Scientist: The target is the endoribonuclease YbeY from Bacillota: MNKFYLDTDALEEAEKERLEGALEGAAAGDCDFVLELVLVDEEEIRRLNREVRGIDRVTDVLSFPSLDGIKGERLIADDHADELDEEDRLFLGSIAICEARAREQAEEYGHSYARELNYLTVHGVLHCLGYDHETEEEKREMREEEEKIMARMGLTR

The starting design is an 83-residue minibinder: RSVRYDYRRARILVLIHRQRYKAQGIDLRLKRLDNNPDLGADVVHPYRLRVRSADGREARATLPATPRELLAAIAEYVAAFRQ

Predicted structure:
């Protein structure tokens, strides 16, 4: 069983550990995995969105994968030596979440900010694992995986 | 703060621009330079930008103080490889 580690100041330790546990099994390999998570304001996420997507607009989450084409593949550390951290964990990418948008969406959906933050993090992690939602089949597959992980935490969106 | 240039934000910028330069045969990475036991409370920024061309040439640069300076440093180092 491969462990996920979230390198972040955005989550309380207990929340981080619960989310890390729920992510277990979302990818397989001979190493553990690490992702970075940051909270940003509306101005910063708008700038990042323009830089990465060419869209000068606030959004709720952006993902920045370190690896390409890895969905469904067994991840071997030696194939990705340049992405290993000092503890030989494989860096999968970074996730930026707009705090203000997450709070607004939590109110809209009728649940806590913590639940919304967990959902957006899971969404970002799956993007870094190569999931996408360009086609209807991709949307369904990604949604199913998101719901599976969220259910392990006792949360649904 | 001694690590005010948040390495996570620097990594994001490197990841964004790495895709742009990858098509040009340039590999950008943010590398932790050491598991050096000399790293303490007054640690100089432990990460550096690594620029590597397809032919194996490599340069390493200290992370600048701002995102704007980081983007300029990337462009400067890439230009040096193309000479």
């Amino acid at each position: 069983m491969n462990k996920f580690y979230l390198d972040t100041d955005a989550l309380e330790e207990a929340e981080k550990e619960r989310l890390e546990g729920a992510l277990e099994g979302a990818a397989a390999g001979d190493c553990d995995f690490v992702l970075e998570l940051v909270l940003v304001d509306e101005e910063e996420i708008r700038r990042l969105n323009r830089e990465v997507r060419g869209i000068d607009r606030v959004t709720d989450v952006l993902s920045f994968p370190s690896l390409d084409g890895i969905k469904g593949e067994r991840l071997i550390a030696d194939d990705h030596a340049d992405e290993l951290d000092e503890e030989d964990r494989l860096f999968l990418g970074s996730i930026a979440i707009c705090e203000a948008r997450a709070r607004e969406q939590a109110e809209e959906y009728g649940h806590s900010y913590a639940r919304e933050l967990n959902y957006l993090t899971v969404h970002g992690v799956l993007h870094c694992l190569g999931y996408d939602h360009e086609t209807e089949e991709e949307k369904r597959e990604m949604r199913e995986e998101e719901e599976k992980i969220m259910a392990r935490m006792g949360l649904t969106r | 703060r001694s690590v005010r240039y948040d390495y996570r934000r620097a990594r994001i910028l490197v990841l964004i621009h790495r895709q742009r330069y990858k098509a040009q045969g340039i590999d950008l990475r943010l590398k932790r330079l050491d598991n050096n036991p000399d790293l303490g409370a007054d640690v100089v920024h432990p990460y550096r930008l690594r620029v590597r061309s397809a032919d194996g040439r490599e340069a390493r640069a200290t992370l600048p103080a701002t995102p704007r300076e980081l983007l300029a440093a990337i462009a400067e180092y890439v230009a040096a490889f193309r000479q």

How does it sit?

Colleague: Its first helix lies across the target's strands, with Ile12, Leu15 and Ile16 gathered around target Phe64. Arginines on that helix and the binder's strands reach acidic patches nearby. All structures and binding effects here are computed, not measured.

Scientist: Taking that as the parent sequence, what does R9Q/R32M do?

Colleague: Binder Arg9 forms a salt bridge with target Glu44 and a hydrogen bond to the backbone of target Leu39, while Arg32 rests against target Glu86. The mutant is predicted to bind far worse. Gln9 and Met32 only graze those glutamates, apparently offering little in return, though their effects can't be separated.

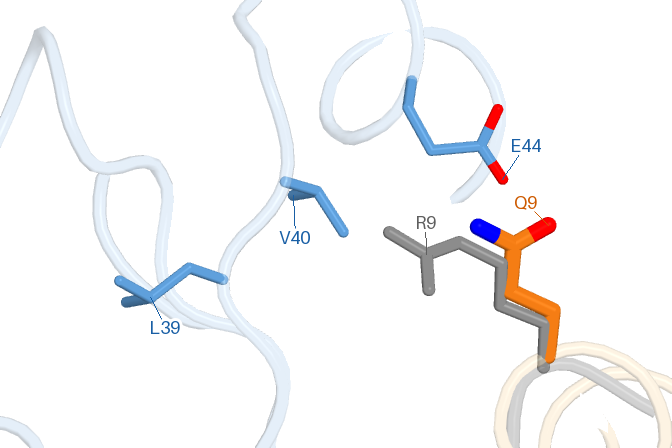
R9Q near target Leu39, Val40 and Glu44, with the old side chain gray, the new one orange and target residues blue. Dashes in these pictures mark polar contacts in a single prediction; only those that persist from model to model count as bonds in the text.

Scientist: And I12F?

Colleague: Binder Ile12 nestles against target Phe64 and Ser94. The calculation strongly disfavors the substitution. The ring also reaches target Val38 and Ala96, but the binder shifts, and its Ile16 and His17 lose target Glu51. Phenylalanine is probably too bulky here.

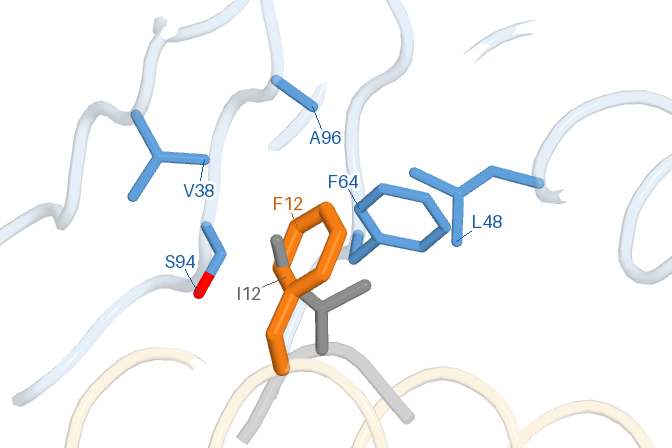
I12F among target Val38, Phe64, Ser94 and Ala96.

Scientist: What about I16K/R18N?

Colleague: Binder Ile16 touches target Glu51, Val52 and Phe64; Arg18 hydrogen-bonds to target Ser66's backbone and pairs with target Glu83. The pair is predicted to diminish binding greatly, and no reliable placement emerges. Burying lysine's charge against hydrophobic residues could be costly, but Asn18 may contribute.

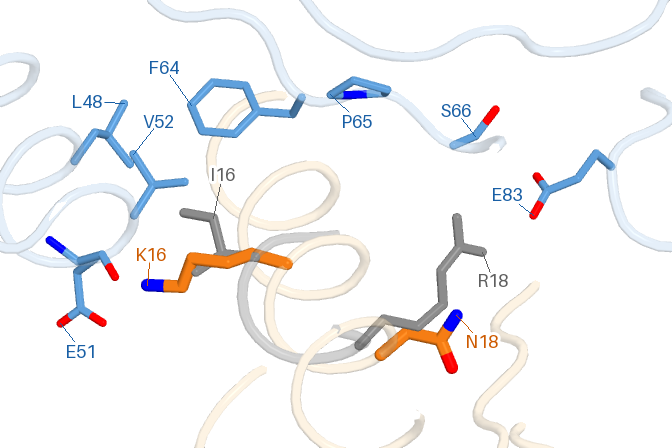
I16K/R18N overlaid on the parent's pose, near target Val52, Phe64, Ser66 and Glu83.

Scientist: How does Y7L/R11W fare?

Colleague: Binder Tyr7 hydrogen-bonds to target Asp7, and Arg11 lies against target Phe91 while pairing with target Glu36. Predicted binding is far worse, with the pose left uncertain. Lost polar contacts or tryptophan's bulk could be responsible.

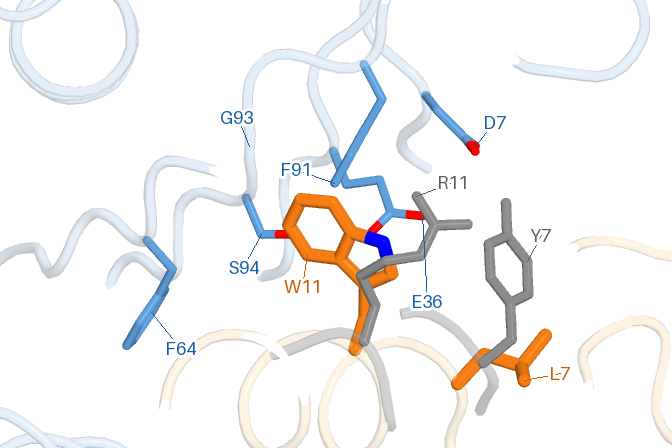
Y7L/R11W overlaid on the parent's pose, near target Asp7, Glu36 and Phe91.

Scientist: What happens with R29F?

Colleague: Arg29, on the binder's first strand, forms salt bridges with target Asp82 and Glu83. Predicted binding is essentially unchanged, so the parent sequence stays. The ring leans on both residues, suggesting that packing can substitute for charge here.

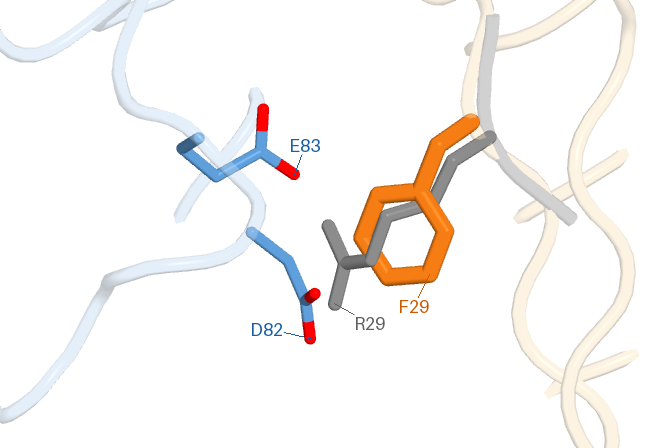
R29F beside target Asp82 and Glu83.

Scientist: And R18P/K22H?

Colleague: Binder Arg18 holds target Ser66 and Glu83, and Lys22 pairs with target Asp68. This mutant is heavily disfavored by the calculation and has no dependable pose. Proline lacks the backbone hydrogen a helix needs, making it a plausible cause, though histidine also gives up a full positive charge.

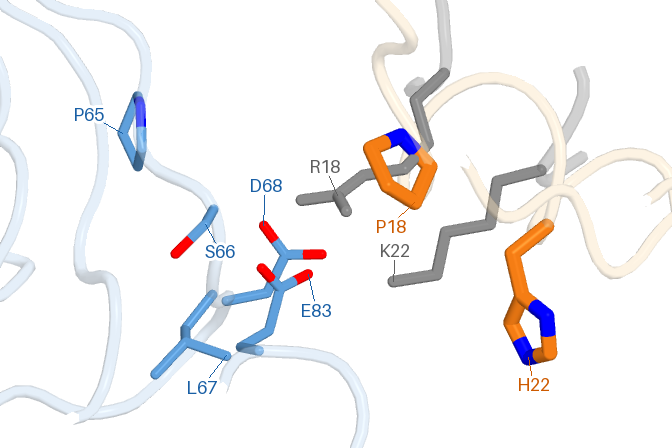
R18P/K22H overlaid on the parent's pose, near target Ser66, Asp68 and Glu83.

Scientist: What about D6R/R18F?

Colleague: Binder Asp6 has no lasting target contact, while Arg18 has those links to target Ser66 and Glu83. The calculation is about neutral, and neither substitution is kept. Neither new residue engages the target steadily, but binder Arg1 finds target Asp41, and Tyr5 finds target Val38 and Val40, perhaps offsetting the loss.

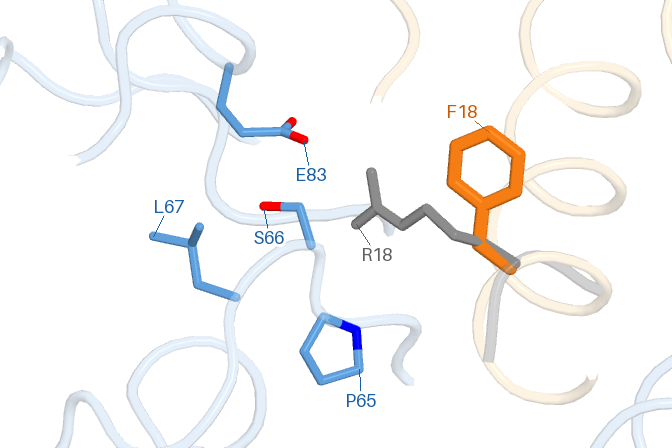
R18F near target Ser66 and Glu83.

Scientist: What does R9M/A10F do?

Colleague: It replaces binder Arg9, the partner of target Leu39 and Glu44, and Ala10, which has no steady contact. The pair is predicted to boost binding and becomes the parent sequence. Met9 settles against target Glu44 and Leu48, while Phe10 stays clear of the target. A flexible, hydrophobic chain may suit Leu48, though phenylalanine could help indirectly.

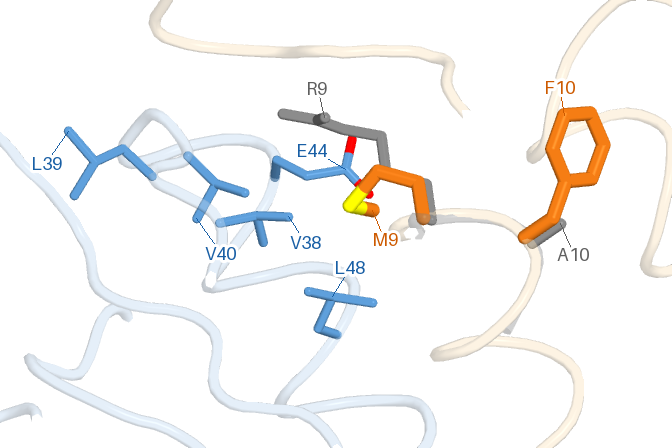
R9M/A10F with target Val38, Glu44 and Leu48.

Scientist: On that background, what about R18Y?

Colleague: Binder Arg18 still bonds to target Ser66's backbone and pairs with target Glu83. The calculation favors tyrosine, so it is carried forward. Tyr18 hydrogen-bonds to Glu83, and binder Leu15 gains contact with target Gly93 and Ser94. The benefit may come from how the helix seats as much as from the new bond.

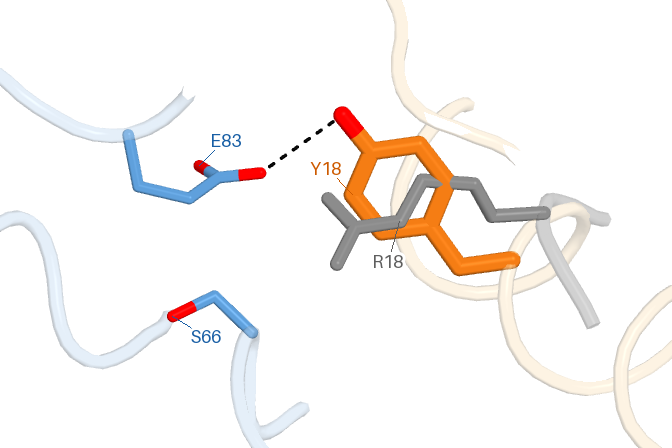
R18Y beside target Ser66 and Glu83.

Scientist: And L15P?

Colleague: Binder Leu15 now sits among target Phe64, Ser66, Phe91, Gly93 and Ser94. The mutant is predicted to bind much worse, and no trustworthy complex emerges. Proline likely both distorts the helix and removes central hydrophobic packing.

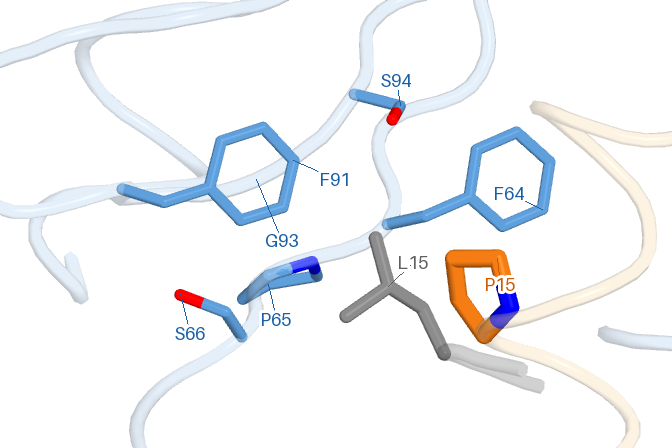
L15P overlaid on the parent's pose, among target Phe64, Ser66, Phe91 and Ser94.

Scientist: How about Y5V?

Colleague: In this parent sequence, binder Tyr5 rests on target Val38. Valine is predicted to diminish binding sharply. It makes no steady contact, and binder Arg4 loses target Asp9. Valine is probably too short, and it is also a poor helix former.

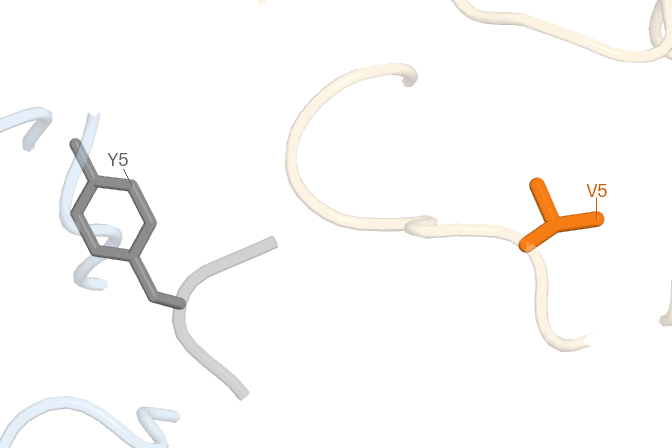
Y5V, with the old binder overlaid on the new pose and no target residue close enough to draw.

Scientist: What does M9I do?

Colleague: Binder Met9 lies against target Glu44 and Leu48. Isoleucine is disfavored by the calculation. It touches target Val38 instead, while binder Tyr5 loses that residue and Arg4 loses its salt bridges. Hydrophobicity alone seems insufficient; methionine's long, unbranched shape probably matters.

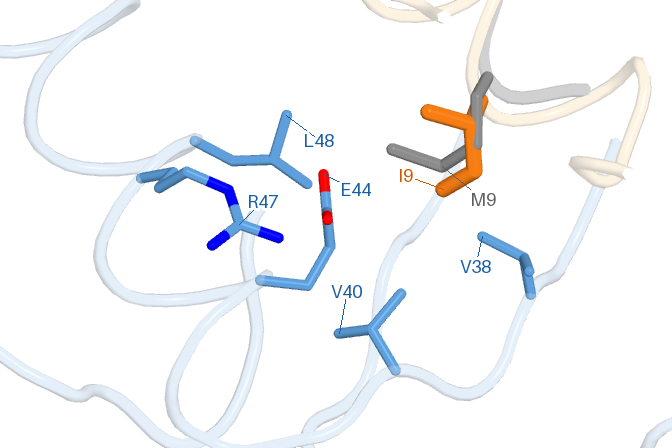
M9I among target Val38, Glu44 and Leu48.

Scientist: And R4T?

Colleague: Binder Arg4 pairs with target Asp7 and Asp9. The mutant is predicted to bind worse. Thr4 has no lasting contact, presumably because a short, neutral side chain cannot serve this acidic loop and strand.

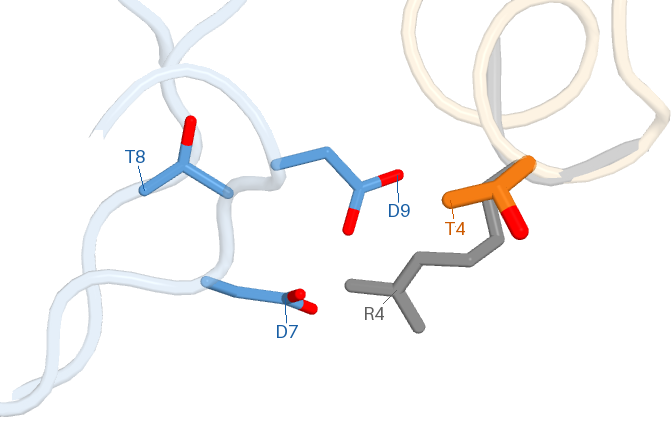
R4T near target Asp7, Thr8 and Asp9.

Scientist: What about L13E?

Colleague: Binder Leu13 has no steady target contact. The substitution is predicted to boost binding and joins the parent sequence. Glu13 forms a salt bridge with target Arg47, which apparently outweighs its closeness to the like-charged target Glu51. Binder Tyr5 also gains packing on target Val40 and a hydrogen bond to target Glu44.

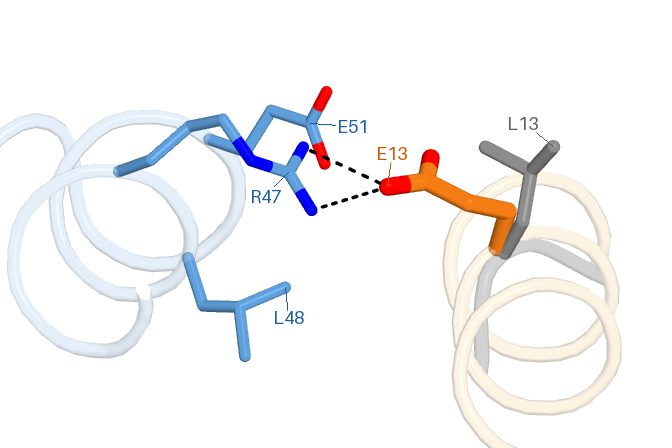
L13E beside target Arg47, Leu48 and Glu51.

Scientist: How does Y18R/P37G fare?

Colleague: Binder Tyr18 hydrogen-bonds to target Glu83, while Pro37 sits in a binder loop without steady target contact. The calculation strongly disfavors the pair and cannot place it reliably. Earlier parents accommodate Arg18, so glycine may be loosening the fold, but neither substitution is isolated here.

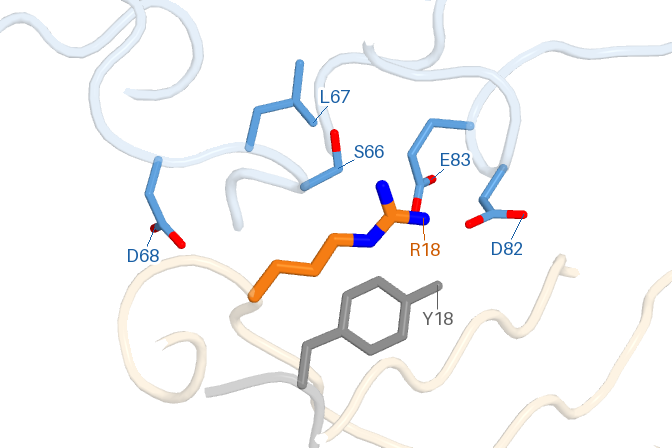
Y18R overlaid on the parent's pose, near target Ser66, Asp68 and Glu83.

Scientist: And D55S?

Colleague: Asp55 is in a binder loop, away from the target. Predicted binding hardly moves, and the parent sequence stands. Serine makes no contact either, although binder Tyr5 loses its hydrogen bond to target Glu44.

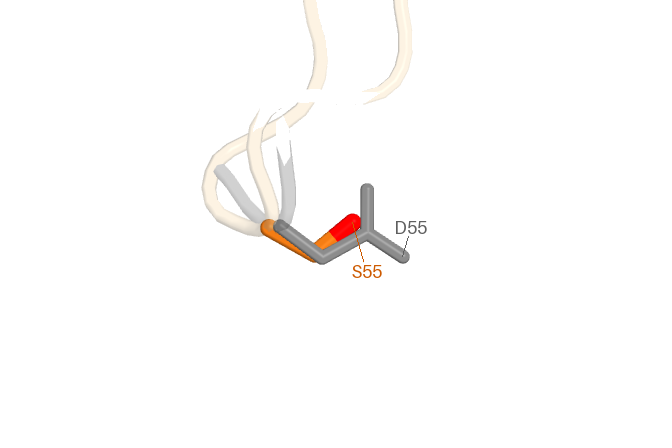
D55S, with no target residue close enough to draw.

Scientist: What about I26L?

Colleague: Ile26, on the binder's first strand, is also off the interface. The calculation is indifferent, so isoleucine stays. Leucine is chemically similar and changes no contacts.

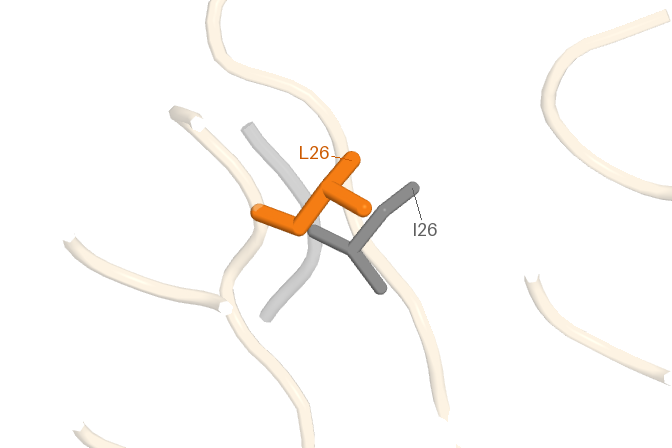
I26L, with no target residue close enough to draw.

Scientist: And T62I?

Colleague: Thr62, on the binder's third strand, doesn't engage the target. The mutant is predicted to bind about as well and isn't kept. Ile62 is likewise distant, and binder Arg8 regains target Val38 without evident benefit.

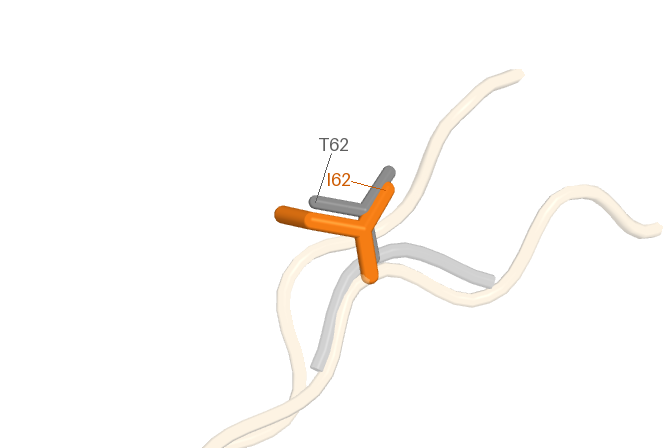
T62I, with no target residue close enough to draw.

Scientist: What does Y18F/N35D do?

Colleague: Binder Tyr18 bonds to target Glu83, and Asn35 just brushes target Glu86. Predicted binding stays level, so the parent sequence is retained. Neither new residue holds a contact, and binder Leu15 loses target Gly93 and Ser94. Unless Asp35 compensates, tyrosine's hydrogen bond seems dispensable, and the contacts don't fully explain its earlier advantage over arginine.

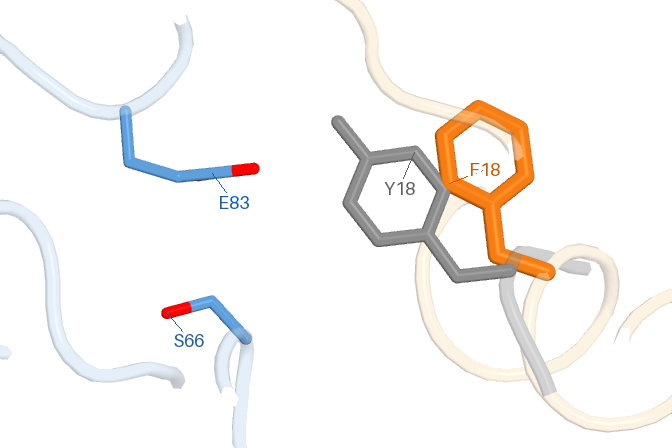
Y18F near target Ser66 and Glu83.

Scientist: Where does that leave the design?

Colleague: The best design carries R9M/A10F/L13E/R18Y. It is predicted to bind far better than the start, with a confidently modelled interface.

Its sequence is: RSVRYDYRMFRIEVLIHYQRYKAQGIDLRLKRLDNNPDLGADVVHPYRLRVRSADGREARATLPATPRELLAAIAEYVAAFRQ

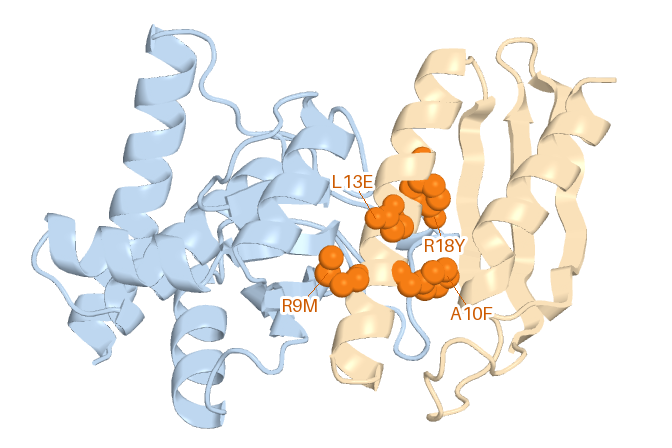
The whole final complex, with the target pale blue, the binder pale orange and side chains that differ from the start as orange spheres.

Scientist: So what does this target want from a binder?

Colleague: The predictions favor an unbroken helix with aliphatic side chains at binder positions 12, 15 and 16, centered on target Phe64. Beside them, they favor a large residue like Tyr5 over target Val38 and Val40, and a long, flexible Met9 reaching target Leu48.

Around that core, they favor matched charges: binder Arg4 and Arg8 toward target Asp7 and Asp9, Arg11 toward target Glu36, and Glu13 toward target Arg47, though only positions 4 and 13 are tested alone. Binder position 18 does well with an aromatic ring. The binder's strands offer basic residues to target Asp82 and Glu83, but position 29 also accepts phenylalanine.

The predictions argue against extra bulk at binder position 12, short or branched replacements at 4, 5 and 9, and proline in the helix. Less certainly, they warn against lysine at 16, tryptophan at 11 and glycine at 37.